Target, a DUF5666 domain-containing protein from Actinomadura: MKRKDGFHLATWQRGKITAVSATGVTVRSDDGVSWTWTSDGKTRVRKNGEKSSLKGLASGDQVLVAGERSGGTRTARLIRVPKHR

Starting nanobody (VHH): QVQLVESGGGLVQPGGSLRLSCAASGFTLSRYVAAWFRQAPGKEREGVSWLSRSGRSPTYVDSVKDRFTISRHNANNTVYLQMNMLKPEDTAIYYCAAGPDIDDDDDDNDGLYWGQGTQVTVSS

Folding the sequences together gives this model.
């Protein structure tokens, strides 16, 4: 028996990118919490209203991340840099 | 003022029921997934339940499945959590949250909102 899209725990983070790698991003929210989000082929990246990729992201970008948590792993499904930020 | 405000918490005996309400103001709740999270003393905040924007696709963690029901009334900007067959381990502060769907392509849905929390205590 298989759950739709795999994970039970949805989560969100709003903050600033502090690191970008080939496999994900680290985001620090205003409360000082830093989470590293893993990216995969299903992760959608949007920057300034357009499709992008991890390569289009940079340290300092303000983002909203929506994803799923399973155990200790946070997998990004949506990474969005809003317009005019 | 933009906010989510929870209500309906309280003290209840094991086996009892409570209905939590979460009212949104200053933004349109129907643009977002609604969720309930909880935090027990000494534990990390954990997700409890999520509900799609339409109100037709609920998800629950296994520990509350078949006991809790999430619903929303979009015309009233409100989301609910009906909690039945409550157990002492359900004791926690319950937080309402709203954020984008994980597969949503609408860049205008960039809000993320949390409530202040409401205490639920299940004790004899």
């Amino acid at each position: 028996m298989k759950r739709k899209d795999g994970f039970h725990l949805a989560t969100w983070q709003r903050g600033k990118i502090t690191a970008v790698s080939a496999t994900g991003v680290t985001v620090r929210s205003d409360d000082g919490v830093s989470w590293t989000w893993t990216s995969d082929g299903k992760t959608r990246v949007r920057k300034n209203g357009e499709k992008s990729s991890l390569k289009g992201l940079a340290s300092g970008d303000q983002v909203l991340v929506a994803g799923e948590r399973s155990g200790g792993t946070r997998t990004a499904r949506l990474i969005r840099v809003p317009k005019h930020r | 003022q933009v906010q989510l405000v929870e209500s309906g918490g309280g003290l209840v005996q094991p086996g009892g029921s409570l209905r939590l309400s979460c009212a949104a103001s200053g933004f349109t709740l129907s643009r977002y997934v609604a969720a309930w999270f909880r935090q027990a003393p000494g534990k990390e905040r954990e997700g409890v339940s999520w509900l799609s924007r339409s109100g037709r696709s609920p998800t629950y963690v296994d520990s509350v499945k078949d006991r809790f029901t999430i619903s929303r009334h979009n015309a009233n900007n409100t989301v609910y959590l009906q909690m039945n067959m409550l157990k002492p381990e359900d004791t926690a502060i319950y937080y309402c949250a709203a954020g984008p769907d994980i597969d949503d392509d609408d860049d205008d849905n960039d809000g993320l909102y949390w409530g202040q929390g409401t205490q639920v205590t299940v004790s004899s």

The site lay on the target's β-strands, where Trp12, Leu64 and Ala66 offered nonpolar surface amid many arginines. In the starting design, the binder's Val33, Ala35, Phe37, Pro100 and Leu112 surrounded target Trp12, Trp50 lay along target residues 8 to 10, and an aspartate-rich CDR3 reached target Arg44, Arg46 and Arg80. Numbering is sequential along each chain, not by an antibody scheme. All structures and binding effects came from computer modelling rather than experiment. Each candidate was made from the template, the best design up to that point, and compared with it.

With Asp106Trp in CDR3, predicted affinity fell. The aspartate had only grazed target Arg80, whereas the tryptophan hydrogen-bonded to it through its backbone. However, binder Asp104 lost its own bond to Arg80 and Pro100 left target Leu64, suggesting that the bulky residue rearranged the loop without adding useful side-chain contact.

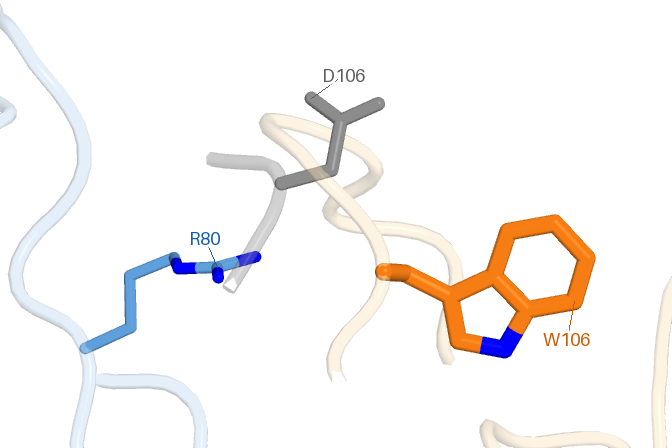
Asp106Trp near target Arg80, with the old side chain gray, the new one orange and target residues blue. Each close-up shows one of several predicted models, with close polar atoms joined by dashes; some don't hold up in repeat predictions, and the text doesn't count them.

Gly99Asp, near the start of CDR3, gave a large predicted loss. The glycine had sat at the edge of target Trp12, and the mutant could not be placed reliably on the target. A charged side chain probably fitted poorly beside that ring.

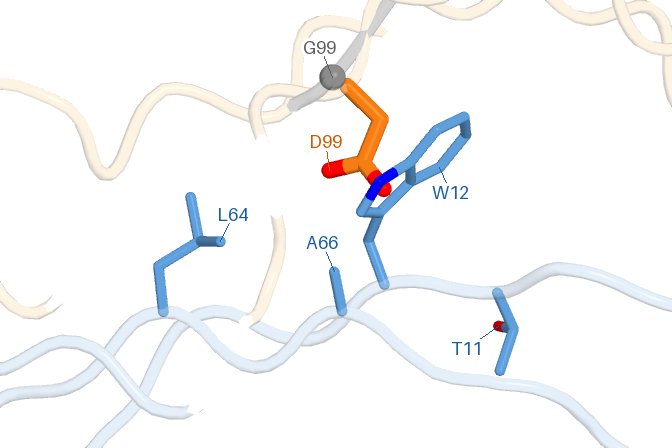
Gly99Asp laid onto the template's pose, with target Thr11, Trp12, Leu64 and Ala66.

The CDR3 pair Pro100Thr/Asp105Glu was predicted to impair binding. Thr100 kept the backbone hydrogen bond to target Trp12 but lacked proline's nonpolar contacts with Trp12 and Leu64. Glu105 gave up the salt bridge to target Arg44 and merely brushed Arg46. Either change could have been responsible.

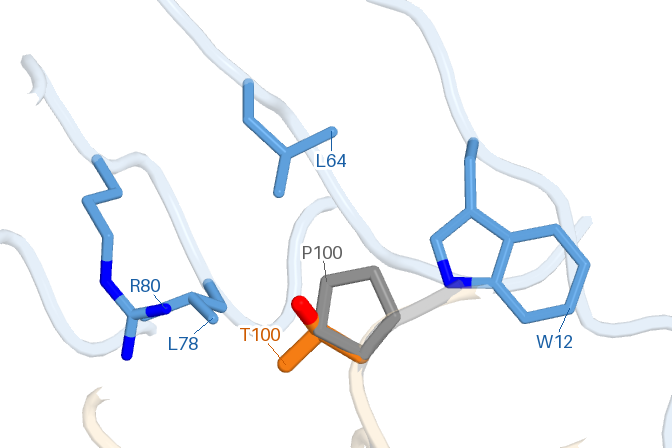
Pro100Thr with target Trp12, Leu64, Leu78 and Arg80.

Asp106Glu/Leu112Val, also in CDR3, lowered predicted affinity. Glu106 found no lasting partner, while Val112 stayed against target Trp12 and Arg14 and exchanged Gln13 for Leu64. The binder shifted, and its Asp107 lost the salt bridge to target Arg46, so these chemically modest mutations had effects beyond their own positions.

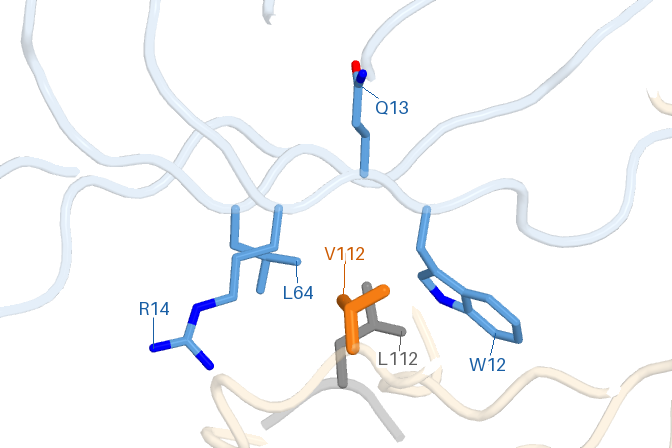
Leu112Val with target Trp12, Gln13, Arg14 and Leu64.

A predicted loss followed Gly111Asp. This CDR3 glycine had lightly touched target Arg14 and Leu64, and the aspartate remained near Arg14 without forming a salt bridge. Binder Asp103 gained one with target Arg77, but Asp104 and Asp107 lost their bonds to Arg80. Removing glycine's flexibility may have unsettled the loop.

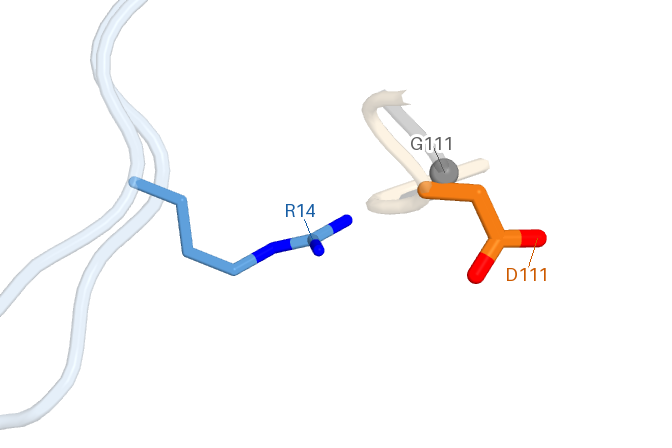
Gly111Asp beside target Arg14.

Predicted affinity also fell with Gly99Leu/Ile102Tyr in CDR3. Leu99 met target Leu9, and Tyr102 left Ala66 for Lys42, hydrogen-bonding to its backbone while staying against Arg77. The binder moved, taking its Val33 and Ala35 off target Trp12. The larger side chains appeared to gain their contacts at the expense of the original fit around that ring.

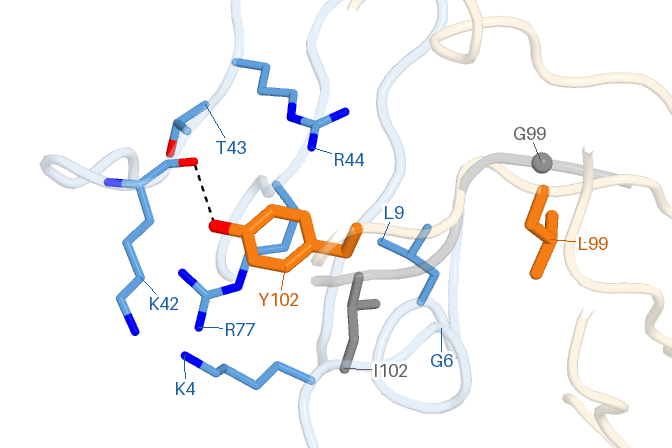
Gly99Leu/Ile102Tyr with the old binder laid onto the new pose, near target Leu9, Lys42 and Arg77.

Gly99Leu/Leu112Val was predicted to impair binding severely. Both original residues had bordered target Trp12, and no dependable complex emerged without them. Every candidate with a side chain at position 99 had now ranked lower, which suggested little room there, although leucine was never tested alone.

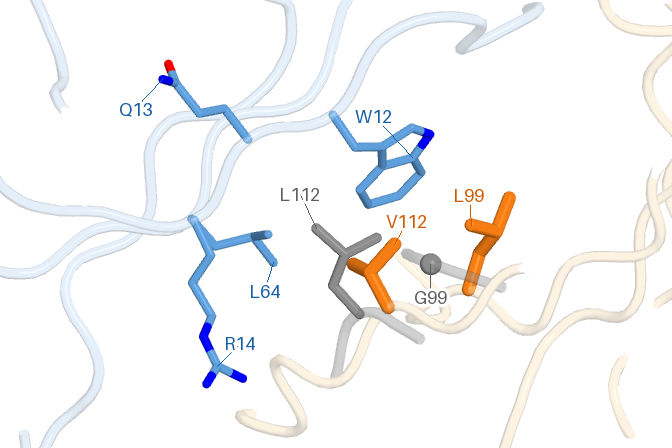
Gly99Leu/Leu112Val with target Trp12, Gln13, Arg14 and Leu64.

For Pro100Ala/Leu112Phe, the result was a predicted loss. Ala100, like threonine before it, retained the backbone bond to target Trp12 but not the contacts of the proline ring. Phe112 reached target Leu64 and lost Gln13, while binder Asp104 and Asp107 again released target Arg80. The extra aromatic bulk apparently did not compensate.

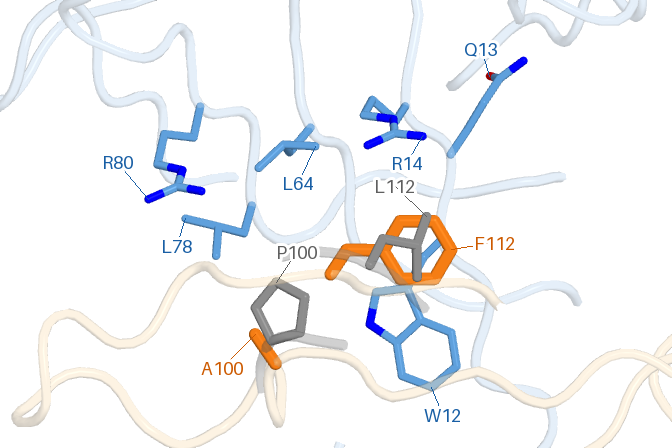
Pro100Ala/Leu112Phe with target Trp12, Gln13, Arg14, Leu64, Leu78 and Arg80.

With Asp105Pro/Asp107Trp in CDR3, predicted affinity rose. Pro105 replaced the salt bridge to target Arg44 with a backbone hydrogen bond, and Trp107 gave up salt bridges to Arg46 and Arg80 to rest against Leu78. In the shifted pose, binder Asp110 paired with target Arg80 and Pro100 reached Ala66. Nonpolar contact and a stiffer loop may have been worth more than exposed charge pairs, though the two mutations were not separated. This candidate became the template.

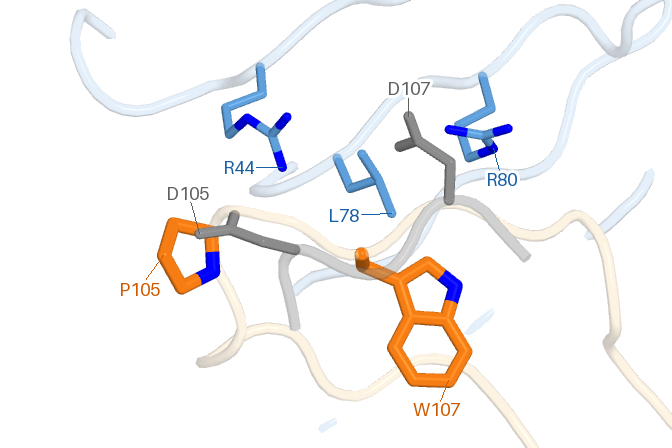
Asp105Pro/Asp107Trp with the old binder laid onto the new pose, near target Arg44, Leu78 and Arg80.

Asp101Ser/Ile102Pro, in the same loop, brought a large predicted loss. Asp101 had no stable partner, and serine only skimmed target Leu78. Pro102 kept target Gly67 and Arg77 and touched Met1, but lost isoleucine's contacts with Ala66 and Glu68. Reduced coverage of that strand or an altered loop shape could have contributed.

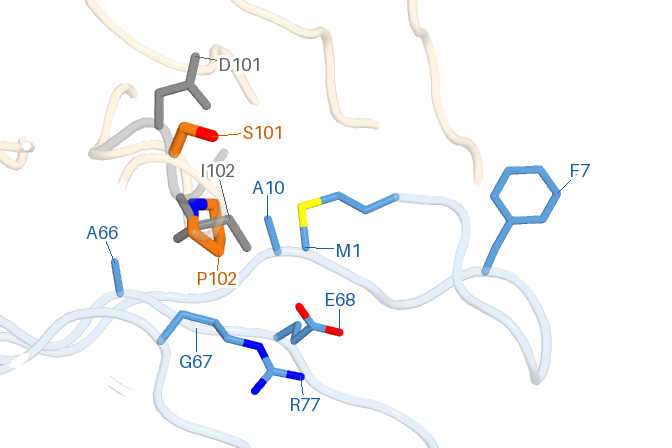
Asp101Ser/Ile102Pro near target Met1, Ala66, Gly67, Glu68 and Arg77.

Asp103Ser/Leu112Ile was predicted to weaken binding. Neither residue at CDR3 position 103 engaged the target consistently. Ile112 preserved contact with target Trp12 and Leu64 and the backbone bond to Arg14, but no longer lay against Gln13 or Arg14. Binder Pro100 also lost target Leu64.

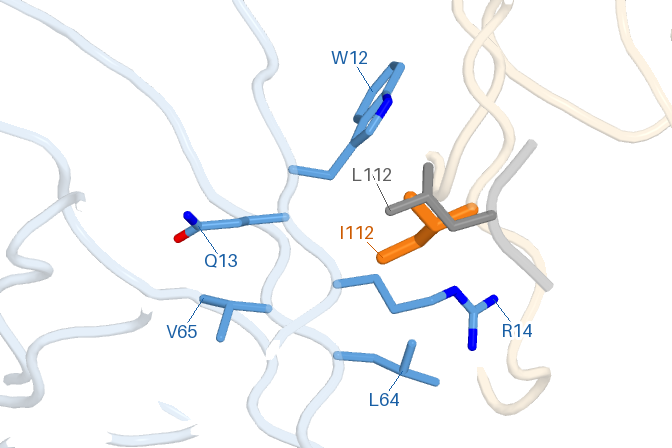
Leu112Ile, in the Ser103 candidate, with target Trp12, Gln13, Arg14, Leu64 and Val65.

Asp103Gly/Leu112Ile produced a predicted gain and became the template. Gly103 only brushed target Gly6, but Ile112 now contacted Trp12, Gln13, Leu64 and Val65. The binder's framework also engaged further: Phe37 met target Thr11, Arg45 formed a salt bridge with Asp31, and Trp114 hydrogen-bonded to the backbone of Trp12. Only glycine in place of serine distinguished this candidate from the previous one, so flexibility at 103 plausibly let the binder settle more closely. Whether isoleucine itself helped remained unresolved.

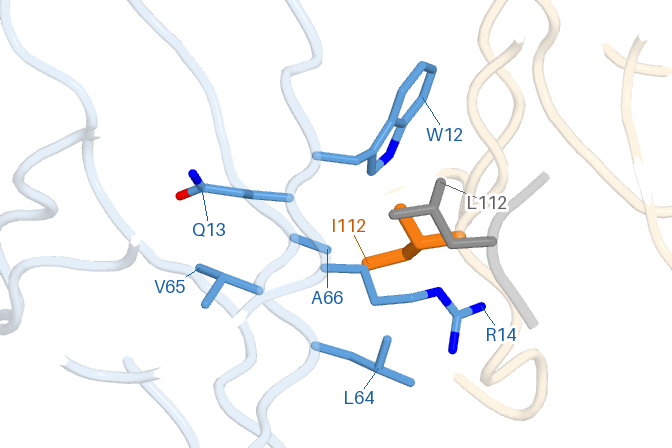
Leu112Ile, in the Gly103 candidate, with target Trp12, Gln13, Arg14, Leu64, Val65 and Ala66.

Predicted affinity fell sharply with Val33Phe/Ile102Ala, and the model found no reliable binding arrangement. Val33, in CDR1, had contacted target Phe7 and Trp12, while Ile102 had covered Ala66 to Glu68. Phenylalanine may have crowded the first spot, or alanine left the second underfilled.

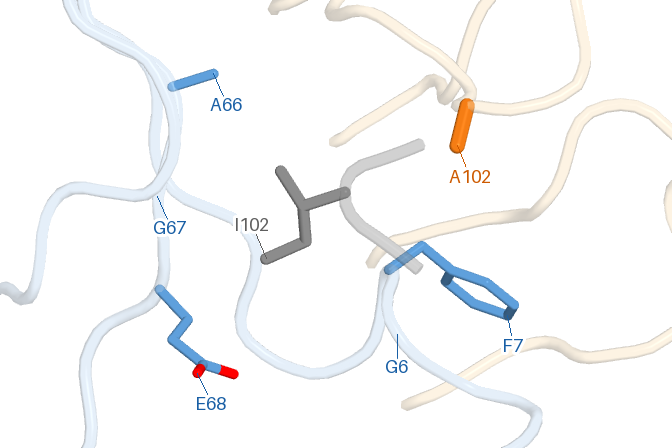
Ile102Ala laid onto the template's pose, with target Gly6, Phe7, Ala66, Gly67 and Glu68.

Val33Glu/Gly103Asp likewise gave a large predicted loss and an uncertain complex. It put a charge where valine had met the target's aromatic rings and removed the new glycine. Since Asp103 had been tolerated in earlier templates, Glu33 was the likelier cause, though it was not isolated.

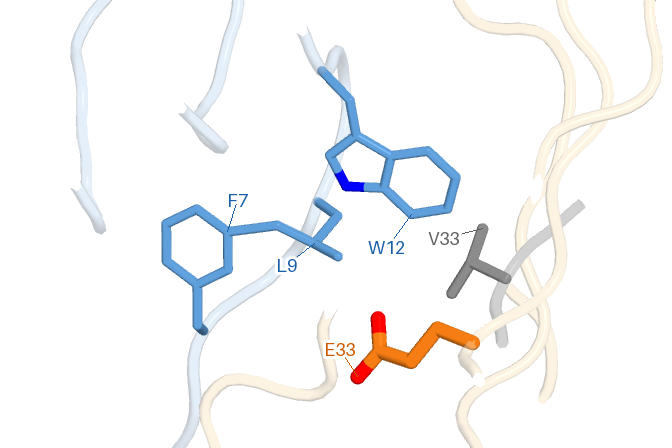
Val33Glu with target Phe7, Leu9 and Trp12.

Leu51Val, in CDR2, was predicted to improve binding and was carried forward as the template. Both leucine and valine made only glancing contact with target Phe7, so the contacts did not explain the gain.

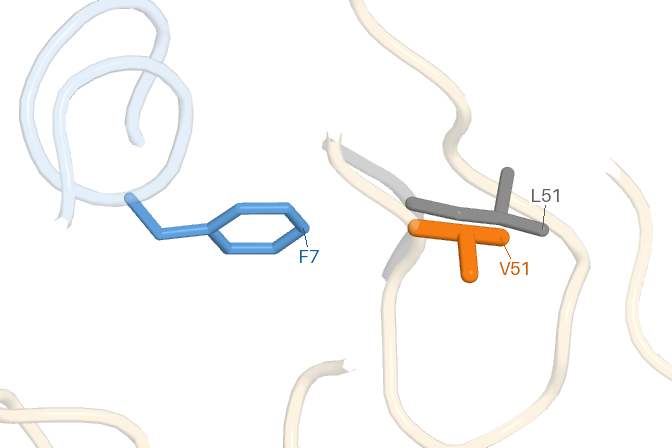
Leu51Val near target Phe7.

The CDR2 pair Arg53Lys/Pro58Ala left predicted affinity essentially unchanged, and the template was kept. Neither residue at 53 held a target contact, and Ala58 just reached target Phe7. Binder Thr59 gained contact with Phe7, while Ile102 lost target Arg77 and Asp110 its backbone bond to Arg80. Both mutated positions seemed peripheral.

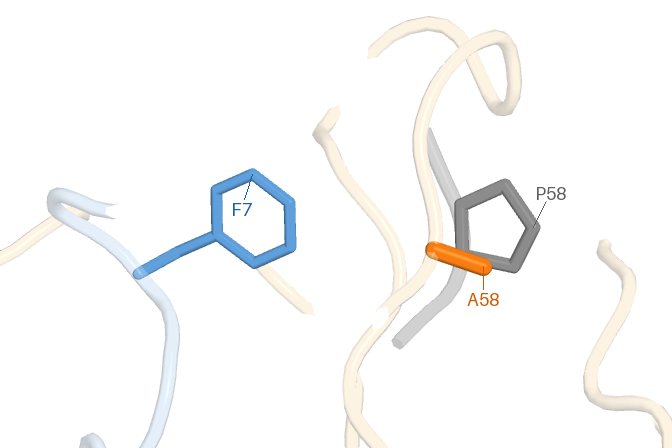
Pro58Ala near target Phe7.

A large predicted loss came with Val51Phe/Ser52Arg in CDR2. Ser52 had rested against target Phe7, but neither new residue kept a stable target contact. Binder Trp50 lost its hydrogen bond to the backbone of target Ala10, and Trp107 came away from Arg46 and Arg80. Added bulk may have displaced CDR2, and another positive charge was probably unhelpful near so basic a target.

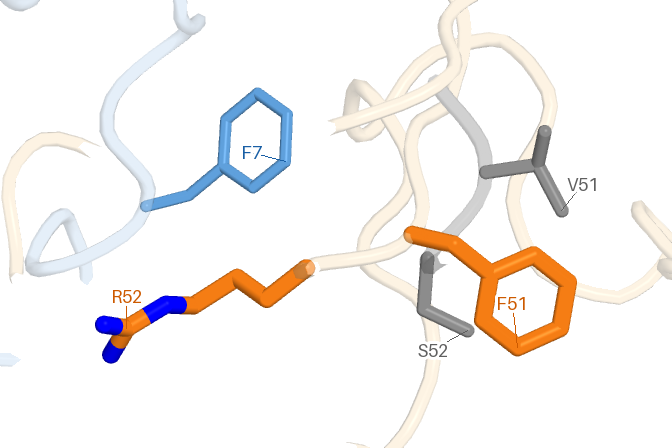
Val51Phe/Ser52Arg near target Phe7.

Asp101His, in CDR3, sharply reduced predicted affinity and left the binder's position undetermined. The aspartate had scarcely touched target Phe7, so direct contacts did not account for this. Both candidates lacking Asp101 had fared much worse, hinting that it supported the loop's shape or the overall charge match.

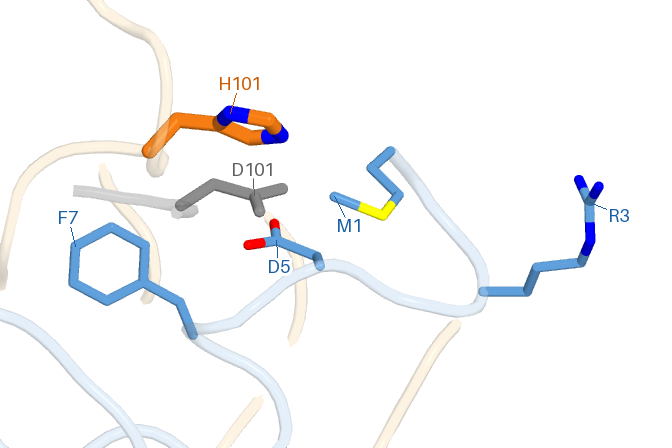
Asp101His near target Met1, Arg3, Asp5 and Phe7.

The best design overall carried Leu51Val/Asp103Gly/Asp105Pro/Asp107Trp/Leu112Ile. Its predicted affinity was far above that of the start, and its interface was modelled with confidence.

Final sequence: QVQLVESGGGLVQPGGSLRLSCAASGFTLSRYVAAWFRQAPGKEREGVSWVSRSGRSPTYVDSVKDRFTISRHNANNTVYLQMNMLKPEDTAIYYCAAGPDIGDPDWDNDGIYWGQGTQVTVSS

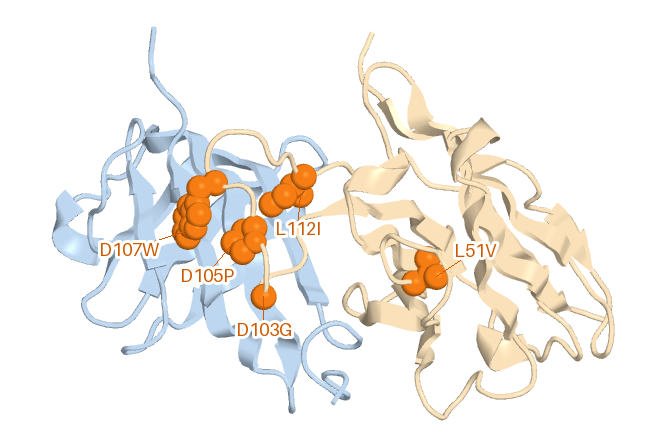
The final complex, with the target pale blue, the binder pale orange and side chains differing from the start as orange spheres.

The predictions favored a close nonpolar enclosure of target Trp12, built from binder Val33, Ala35, Phe37, Ala97, Pro100, Ile112 and Trp114, with hydrogen bonds from Pro100 and Trp114. On one flank, binder Trp50 and small residues at 51 and 52 suited the target's Phe7 to Ala10 stretch, while aliphatic Ile102 covered target Ala66, Arg77 and Leu78. For the basic patch, they favored Pro105 together with Trp107, whose ring finally lay against target Arg44, Arg46, Leu78 and Arg80, over the original aspartates. Salt bridges remained from framework Glu44 to target Arg69 and Arg74, and from Arg45 to target Asp31. The preferred CDR3 also had glycine at 99, 103 and 111 and aspartate at 101. Changes to avoid, several seen only in pairs, were bulk or charge at binder positions 33 and 99, large residues at 51 and 52, replacement of Pro100 or Ile102, and extra acidic residues added simply because the target is rich in arginine.